Swapping side chains on a minibinder for a HAD-superfamily hydrolase

The target was a HAD-superfamily hydrolase, subfamily IA, variant 3, from the Microgenomates group.

Target sequence: MIKAIVSDFSRVLLFPKDKSYQGSLNALHKELSEKPSYNALDFFELNVGLLDFYKSLKDRIPVYIFTSDVIQDSPEFQPYLQPVFKEVLSAKKMNTDKKTSEAYGLVASHLKLGPNEILYVDDAPENIQAAKTAGLNTFLYKDYENLLNQIREALNS

Starting binder sequence: MEKELKKRLEKFVKENKDLSAEDLFLKASKVGFEYYQEEYPGLSFKEQVEAYKQAQKEAQEVIDELKQ

A model of the two together, with the target as the first chain:
Amino acid sequence: MIKAIVSDFSRVLLFPKDKSYQGSLNALHKELSEKPSYNALDFFELNVGLLDFYKSLKDRIPVYIFTSDVIQDSPEFQPYLQPVFKEVLSAKKMNTDKKTSEAYGLVASHLKLGPNEILYVDDAPENIQAAKTAGLNTFLYKDYENLLNQIREALNS
Amino acid sequence: MEKELKKRLEKFVKENKDLSAEDLFLKASKVGFEYYQEEYPGLSFKEQVEAYKQAQKEAQEVIDELKQ
């Protein structure tokens, strides 16, 4: 039975407004933040539909972020993140790497849950494989509608 | 700004002057948001977003006042 959802941030909850940009969102953020008057919402857009959906789950099942990035700490995003997530977990602060299965064991231990009680959502196949190796349930993010359907099925079974 | 909210923000900022400007702002904003959650239960997602934005504005105002 799934008792928590853990979501990646980059390319699940946050996307570049420049649709042709294929690089790291965290790297772009760091570069832009050196400029005066930088506002992250001018260059990035949040997946507000998914955030609203995660918020609707909060009384049933806690939702967390697990990320390698720092961009989620931007003040501009806090109004959208703080109402939704029980905790934001940083791979950097936990001194681990999201490409390793050990990272997901640390997440499960931190949440005091069995790995099989967690649904992990990420757009990167390598991270999904690492989470599977650690015993987590996984969903490779492709789009909002497919994720919603999978979560609804998981919570109803 | 509501009197009780201002008191909470002033207390937090005065007690935490040693924080970096970034950490002070982020933590003070959360103090303000918690006040809105206590006083206005049942806010929708969109209303909570706006409450957080207002808390950020009010936290910055208090920080600026106490720097002078």

All structures and binding outcomes here were computed rather than measured, with each design judged by its predicted interface.

Round 1 tried p.Lys53Glu in the binder's third helix. The modeled complex suggested that this swap greatly loosened binding relative to the template, meaning the best design so far, here the starting one. Lys53 had rested against the target's Pro79 and Tyr80 and formed a hydrogen bond with that tyrosine. The variant could not be placed reliably on the target. Glutamate is shorter and oppositely charged, so it may have been unable to supply the same packing and polar contact.

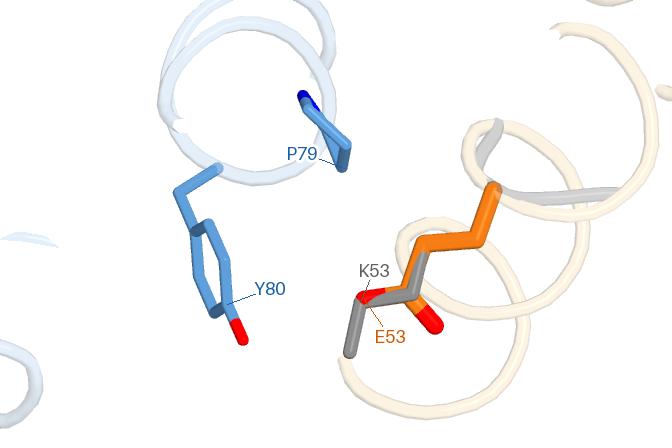
The swap p.Lys53Glu, laid onto the template's pose near target Pro79 and Tyr80, with the old side chain gray, the new one orange and the target's residues blue. Only one of the repeated predictions is pictured each time, with dashes for its possible hydrogen bonds; the description keeps to bonds found in a majority of the models.

Round 2 tested p.Lys53Phe. Carrying it, the binder was predicted to attach much less firmly. An aromatic ring might seem a natural partner for the target's Pro79 and Tyr80, but no dependable binding mode emerged. Phenylalanine lacks both lysine's flexibility and its hydrogen-bonding tip, and either could have mattered.

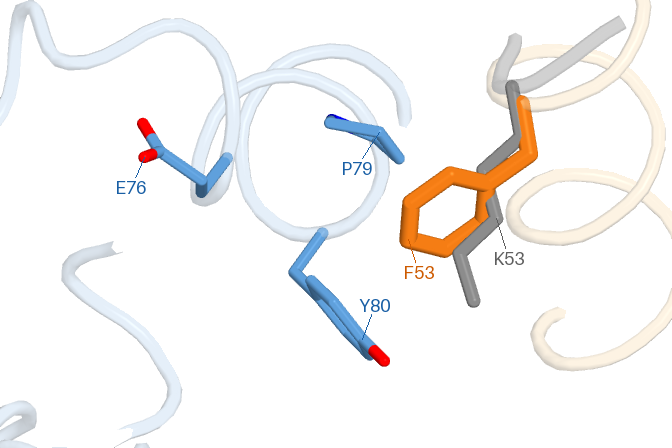
The swap p.Lys53Phe, with target Glu76, Pro79 and Tyr80.

Round 3 introduced p.Gln56Phe, one turn further along the same helix. As a result, a great deal of predicted affinity was lost. Gln56 had hydrogen-bonded to the backbone of the target's Pro75 while lying against Pro79. The variant's position was too uncertain for new contacts to be read, but a phenyl ring cannot make that bond, which offered a plausible explanation.

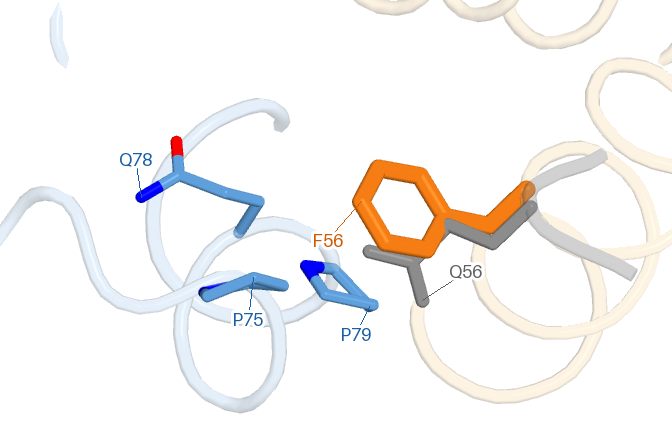
The swap p.Gln56Phe, with target Pro75, Gln78 and Pro79.

Round 4 tried p.Lys53Met. Carrying this swap, the design was probably a weaker binder than the template, according to the model. Methionine still packed against the target's Pro79 and Tyr80, but the hydrogen bond to Tyr80 was gone. The penalty was milder than with glutamate or phenylalanine. This suggested that a long, flexible chain did part of lysine's job and the terminal amine did the rest.

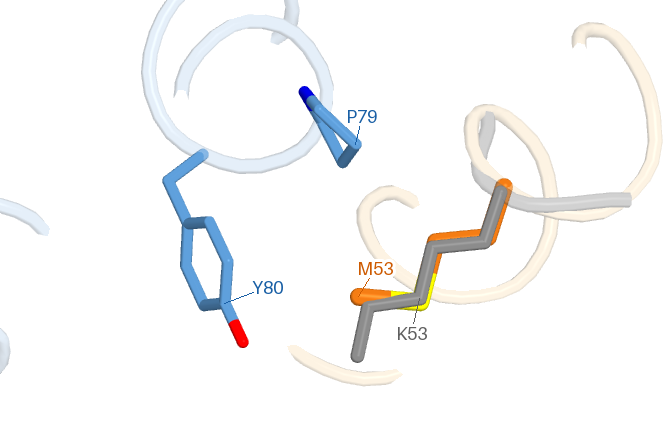
The swap p.Lys53Met, with target Pro79 and Tyr80.

Round 5 tested p.Phe45Leu, near the start of the third helix. If this swap went ahead, the template was expected to remain by far the better binder. Phe45 had spread across the target's Leu51, Asp52, Lys55, Pro83 and Val84. Leucine kept Asp52, Lys55 and Pro83 but no longer reached Leu51 or Val84. Being hydrophobic was apparently not enough, and the site seemed to need the reach and broad face of the ring.

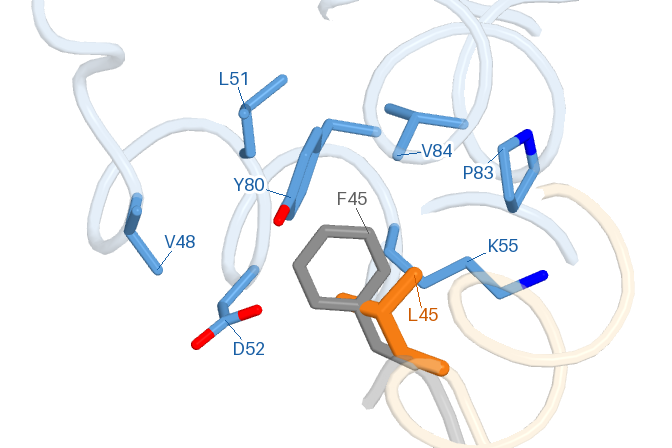
The swap p.Phe45Leu, with target Val48, Leu51, Asp52, Lys55, Tyr80, Pro83 and Val84.

Round 6 introduced p.Phe45His. With it, the binder appeared in the prediction to bind less tightly. It also adopted a different pose. His45 left the patch that phenylalanine had covered and lay against the target's Ser33, Tyr38 and Ser74, with a backbone-to-backbone hydrogen bond to Ser33 and a hydrogen bond to Glu76. The smaller, more polar ring probably suited the original hydrophobic patch poorly. Because the binder had moved, its smaller penalty was no evidence that histidine fitted that patch better than leucine.

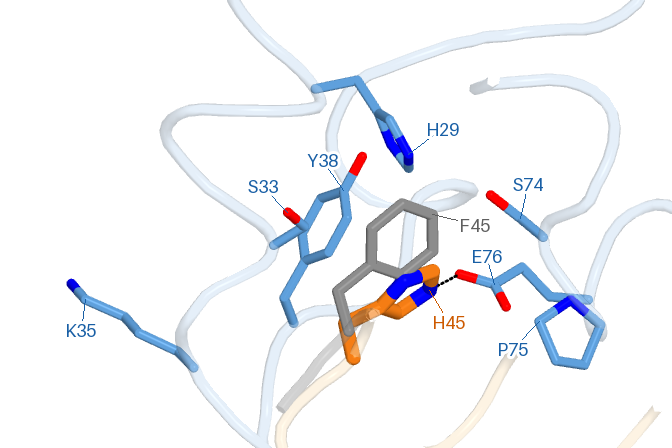
The swap p.Phe45His, with the old binder laid onto the new pose near target His29, Ser33, Lys35, Tyr38, Ser74, Pro75 and Glu76.

Round 7 tried p.Lys53Arg. The modeled complex suggested that it loosened binding severely. Arginine preserves the positive charge and can donate hydrogen bonds, yet the variant found no trustworthy position on the target. Charge alone therefore did not explain lysine's role beside the target's Pro79 and Tyr80. Taken together, the swaps here pointed to a need for a slim, flexible chain with a compact polar tip, which arginine's wide guanidinium group does not provide.

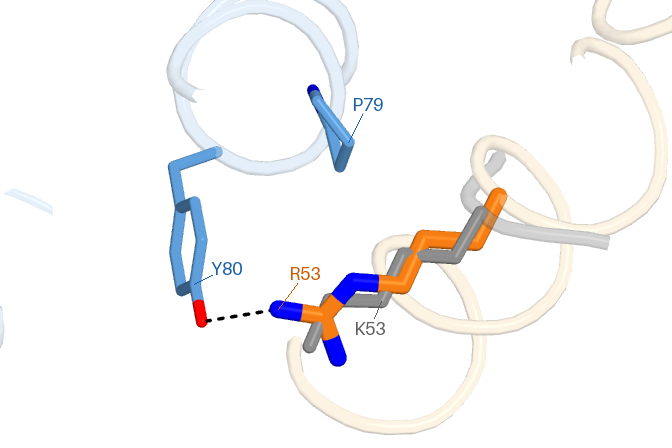
The swap p.Lys53Arg, with target Pro79 and Tyr80.

Round 8 tested p.Gln56Tyr. Carrying it, the binder was expected to attach far less firmly. As with phenylalanine at this position, the model could not settle on a convincing complex. Tyrosine can donate a hydrogen bond, but its hydroxyl sits at the far end of a rigid ring. Both aromatics may have been too bulky to sit by the target's Pro79, and neither was likely to reproduce glutamine's bond to the Pro75 backbone.

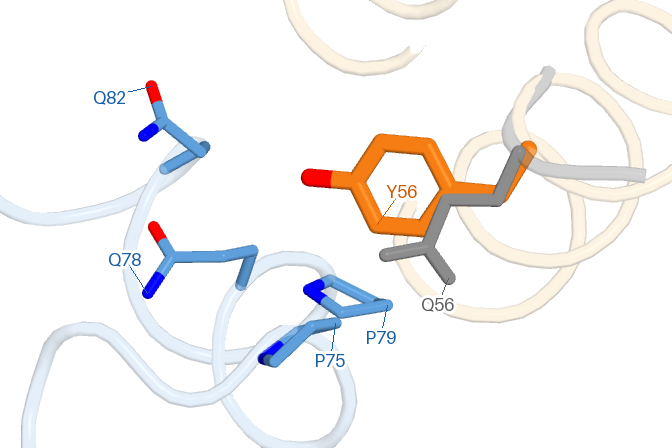
The swap p.Gln56Tyr, with target Pro75, Gln78, Pro79 and Gln82.

Round 9 introduced p.Leu26Gln in the binder's second helix. As a result, predicted affinity was gained. Leu26 had packed against the target's Pro75, whereas Gln26 only grazed Asp73 and Gln78, and the binder's neighboring Phe25 also lost its close packing on Pro75. These contacts did not readily explain the gain, although an amide may be more comfortable than leucine beside those polar residues. The variant became the template.

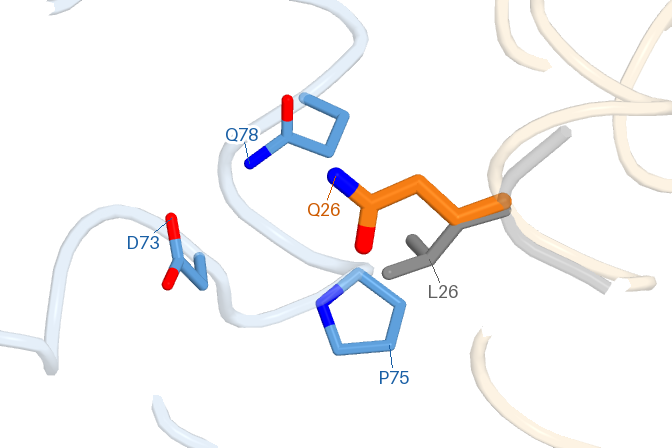
The swap p.Leu26Gln, with target Asp73, Pro75 and Gln78.

Round 10 tried p.Tyr52Asn in the third helix. Carrying this swap, the design was probably a stronger binder than the template, according to the model. Tyr52 had lain across the target's Gln78, Pro79 and Gln82. Asparagine stayed against Pro79 and formed hydrogen bonds to that residue's backbone and to Gln82.

The change also reached the binder's second helix. Phe33 gave up the target's Pro83 and now packed on Gln78, while the binder's Gln37 gained a hydrogen bond to Gln82. The short amide seemed both to satisfy polar groups that the ring had merely covered and to leave its neighbors room to settle. The template now carried p.Leu26Gln + p.Tyr52Asn.

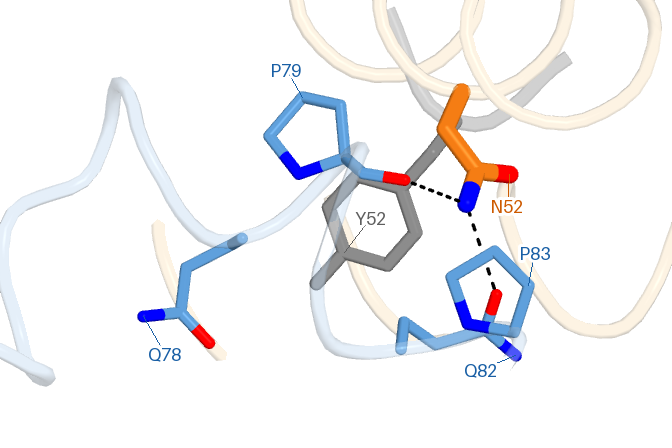
The swap p.Tyr52Asn, with target Gln78, Pro79, Gln82 and Pro83.

Round 11 tested p.Val49Phe, also in the third helix. If it went ahead, the template was predicted to be much the better binder. Val49 had nestled against the target's Pro79 and Tyr80, and with phenylalanine there the binder had no reliable placement. A much larger side chain at this close contact may have held the two helical surfaces apart.

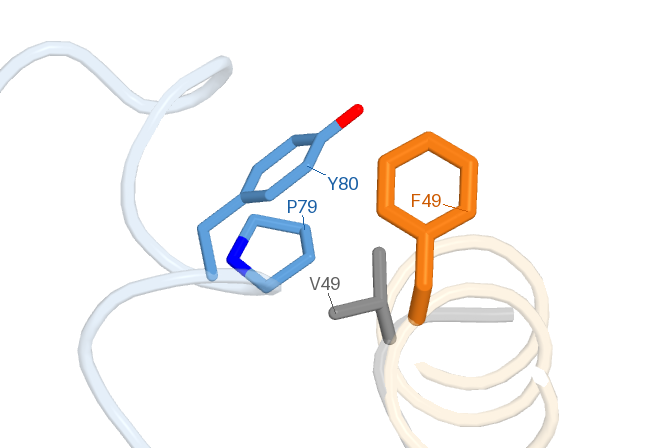
The swap p.Val49Phe, laid onto the template's pose near target Pro79 and Tyr80.

Round 12 introduced p.Ser44Gly in the loop just before the third helix. With it, the binder appeared in the model to bind far less tightly. Ser44 had only brushed the target's Lys55, so direct contact hardly accounted for the loss of a credible pose. Serine often caps the start of a helix, and glycine makes a backbone more flexible. The swap may therefore have unsettled the segment that presented the binder's Phe45.

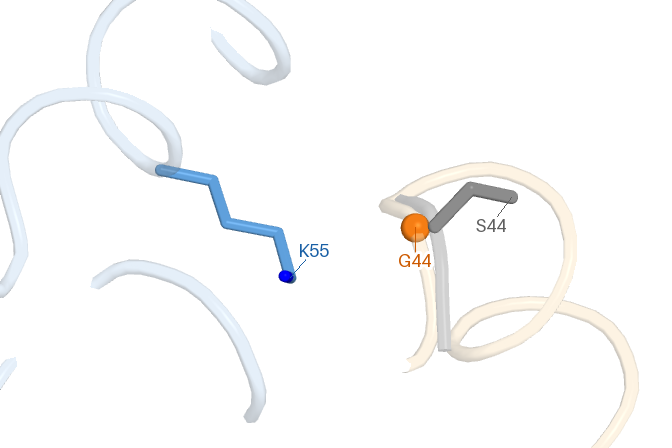
The swap p.Ser44Gly, laid onto the template's pose near target Lys55.

Round 13 tried p.Asn52Met. The modeled complex suggested that it loosened binding considerably. Methionine packed on the target's Gln78, Pro79 and Gln82, much as tyrosine had, and asparagine's hydrogen bonds disappeared. The binder's Phe33 went back from Gln78 to Pro83, and its Gln37 lost the bond to Gln82. This reversal supported the inference that position 52 needed a short polar side chain, and that covering the same surface with a larger one was a poor substitute.

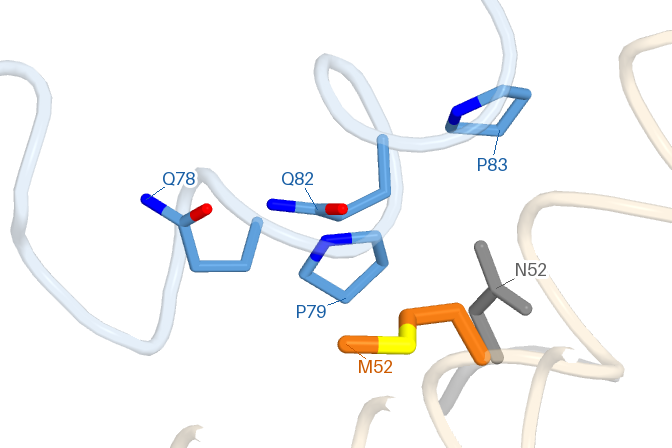
The swap p.Asn52Met, with target Gln78, Pro79, Gln82 and Pro83.

Round 14 tested p.Phe25Lys in the second helix. Carrying it, the binder was predicted to attach much less firmly. The model gave no clear arrangement for the complex, even though Phe25 had made only glancing contact with the target's Pro75 in the template. So light a contact did not explain the result. The ring may have supported the binder's own fold, or a charge may have been unwelcome at this edge.

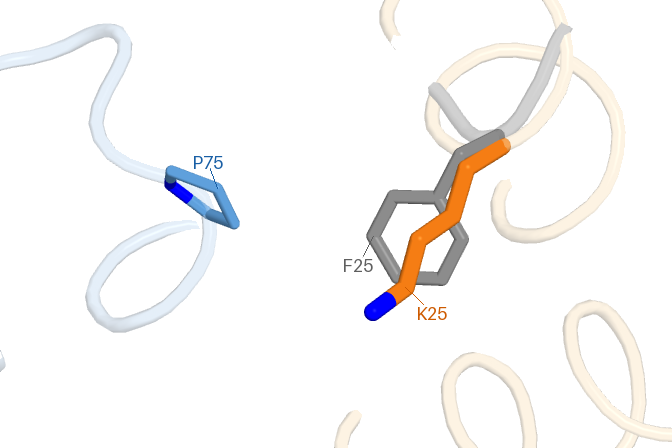
The swap p.Phe25Lys, laid onto the template's pose near target Pro75.

Round 15 introduced p.Phe33Leu, further along that helix. As a result, predicted affinity fell sharply. Phe33 had rested on the target's Gln78 and Gln82, and the leucine variant could not be positioned with any certainty. Glutamine side chains can lie against the flat face of an aromatic ring, a surface that smaller, branched leucine probably could not replace.

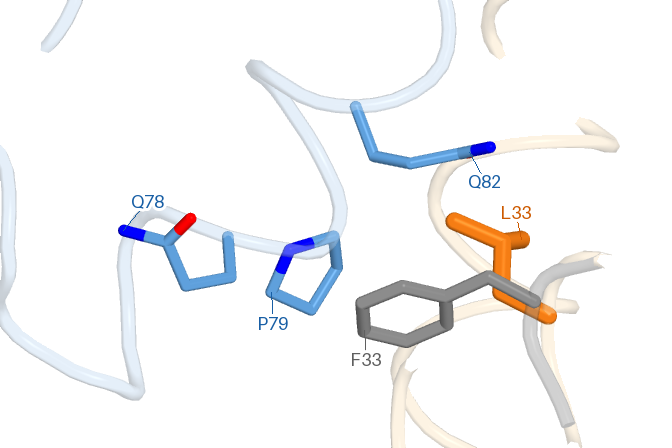
The swap p.Phe33Leu, laid onto the template's pose near target Gln78, Pro79 and Gln82.

Round 16 tried p.Gln37Tyr, another turn along the second helix. Carrying this swap, the design was probably a far weaker binder than the template, going by the prediction. Gln37 had joined the binder's Asn52 in hydrogen bonding to the target's Gln82. No well-defined complex was obtained with tyrosine, whose ring may have crowded this group while placing its hydroxyl too far out to keep the bond.

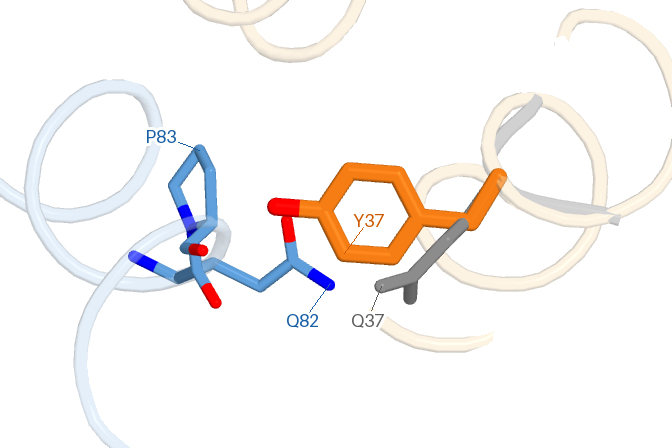
The swap p.Gln37Tyr, laid onto the template's pose near target Gln82 and Pro83.

The best design overall was therefore p.Leu26Gln + p.Tyr52Asn, which was predicted to bind far better than the starting design and had a confidently modeled interface.

Final binder sequence: MEKELKKRLEKFVKENKDLSAEDLFQKASKVGFEYYQEEYPGLSFKEQVEANKQAQKEAQEVIDELKQ

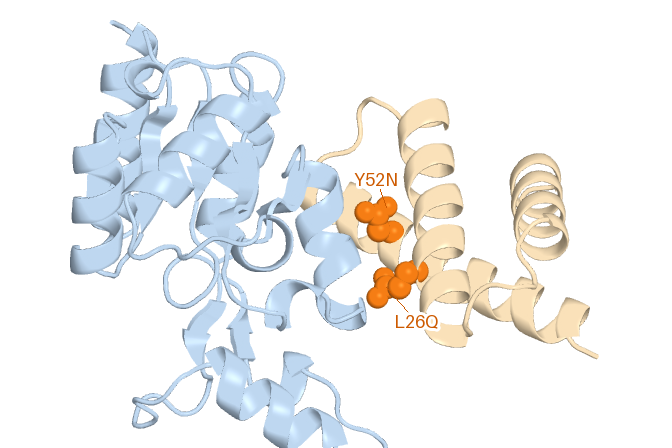
The whole final complex, with the target pale blue, the binder pale orange and the side chains changed by p.Leu26Gln + p.Tyr52Asn as orange spheres.

In the final model, the binder's Gln26 formed a hydrogen bond to the backbone of the target's Asp73, which may help explain its advantage over leucine. The backbone of the binder's Leu43 bonded to the target's Lys55, and the binder's Gln48 packed on the target's Pro83, though neither position was varied.

Against this target, the predictions favored a binder whose third helix carried most of the interface. They favored a large hydrophobic ring at binder position 45, covering the target's Leu51, Asp52, Lys55, Tyr80 and Val84. Beside the target's Pro79 and Tyr80, they favored a small hydrophobic residue at binder position 49 and lysine specifically at 53. Amides did best at binder positions 26, 37, 52 and 56, where they met the target's Gln82 and the backbone of Asp73, Pro75 and Pro79. Phenylalanine was preferred at binder position 33, against the target's Gln78 and Gln82, and the binder's Phe25 and Ser44 were worth keeping despite their light contacts.

The predictions argued against aromatic bulk at binder positions 37, 49, 52, 53 and 56, and against trading a hydrogen bond for nonpolar packing alone. They also warned against assuming that similar residues were interchangeable, since arginine for lysine at 53 and leucine for phenylalanine at 33 or 45 all carried large predicted costs.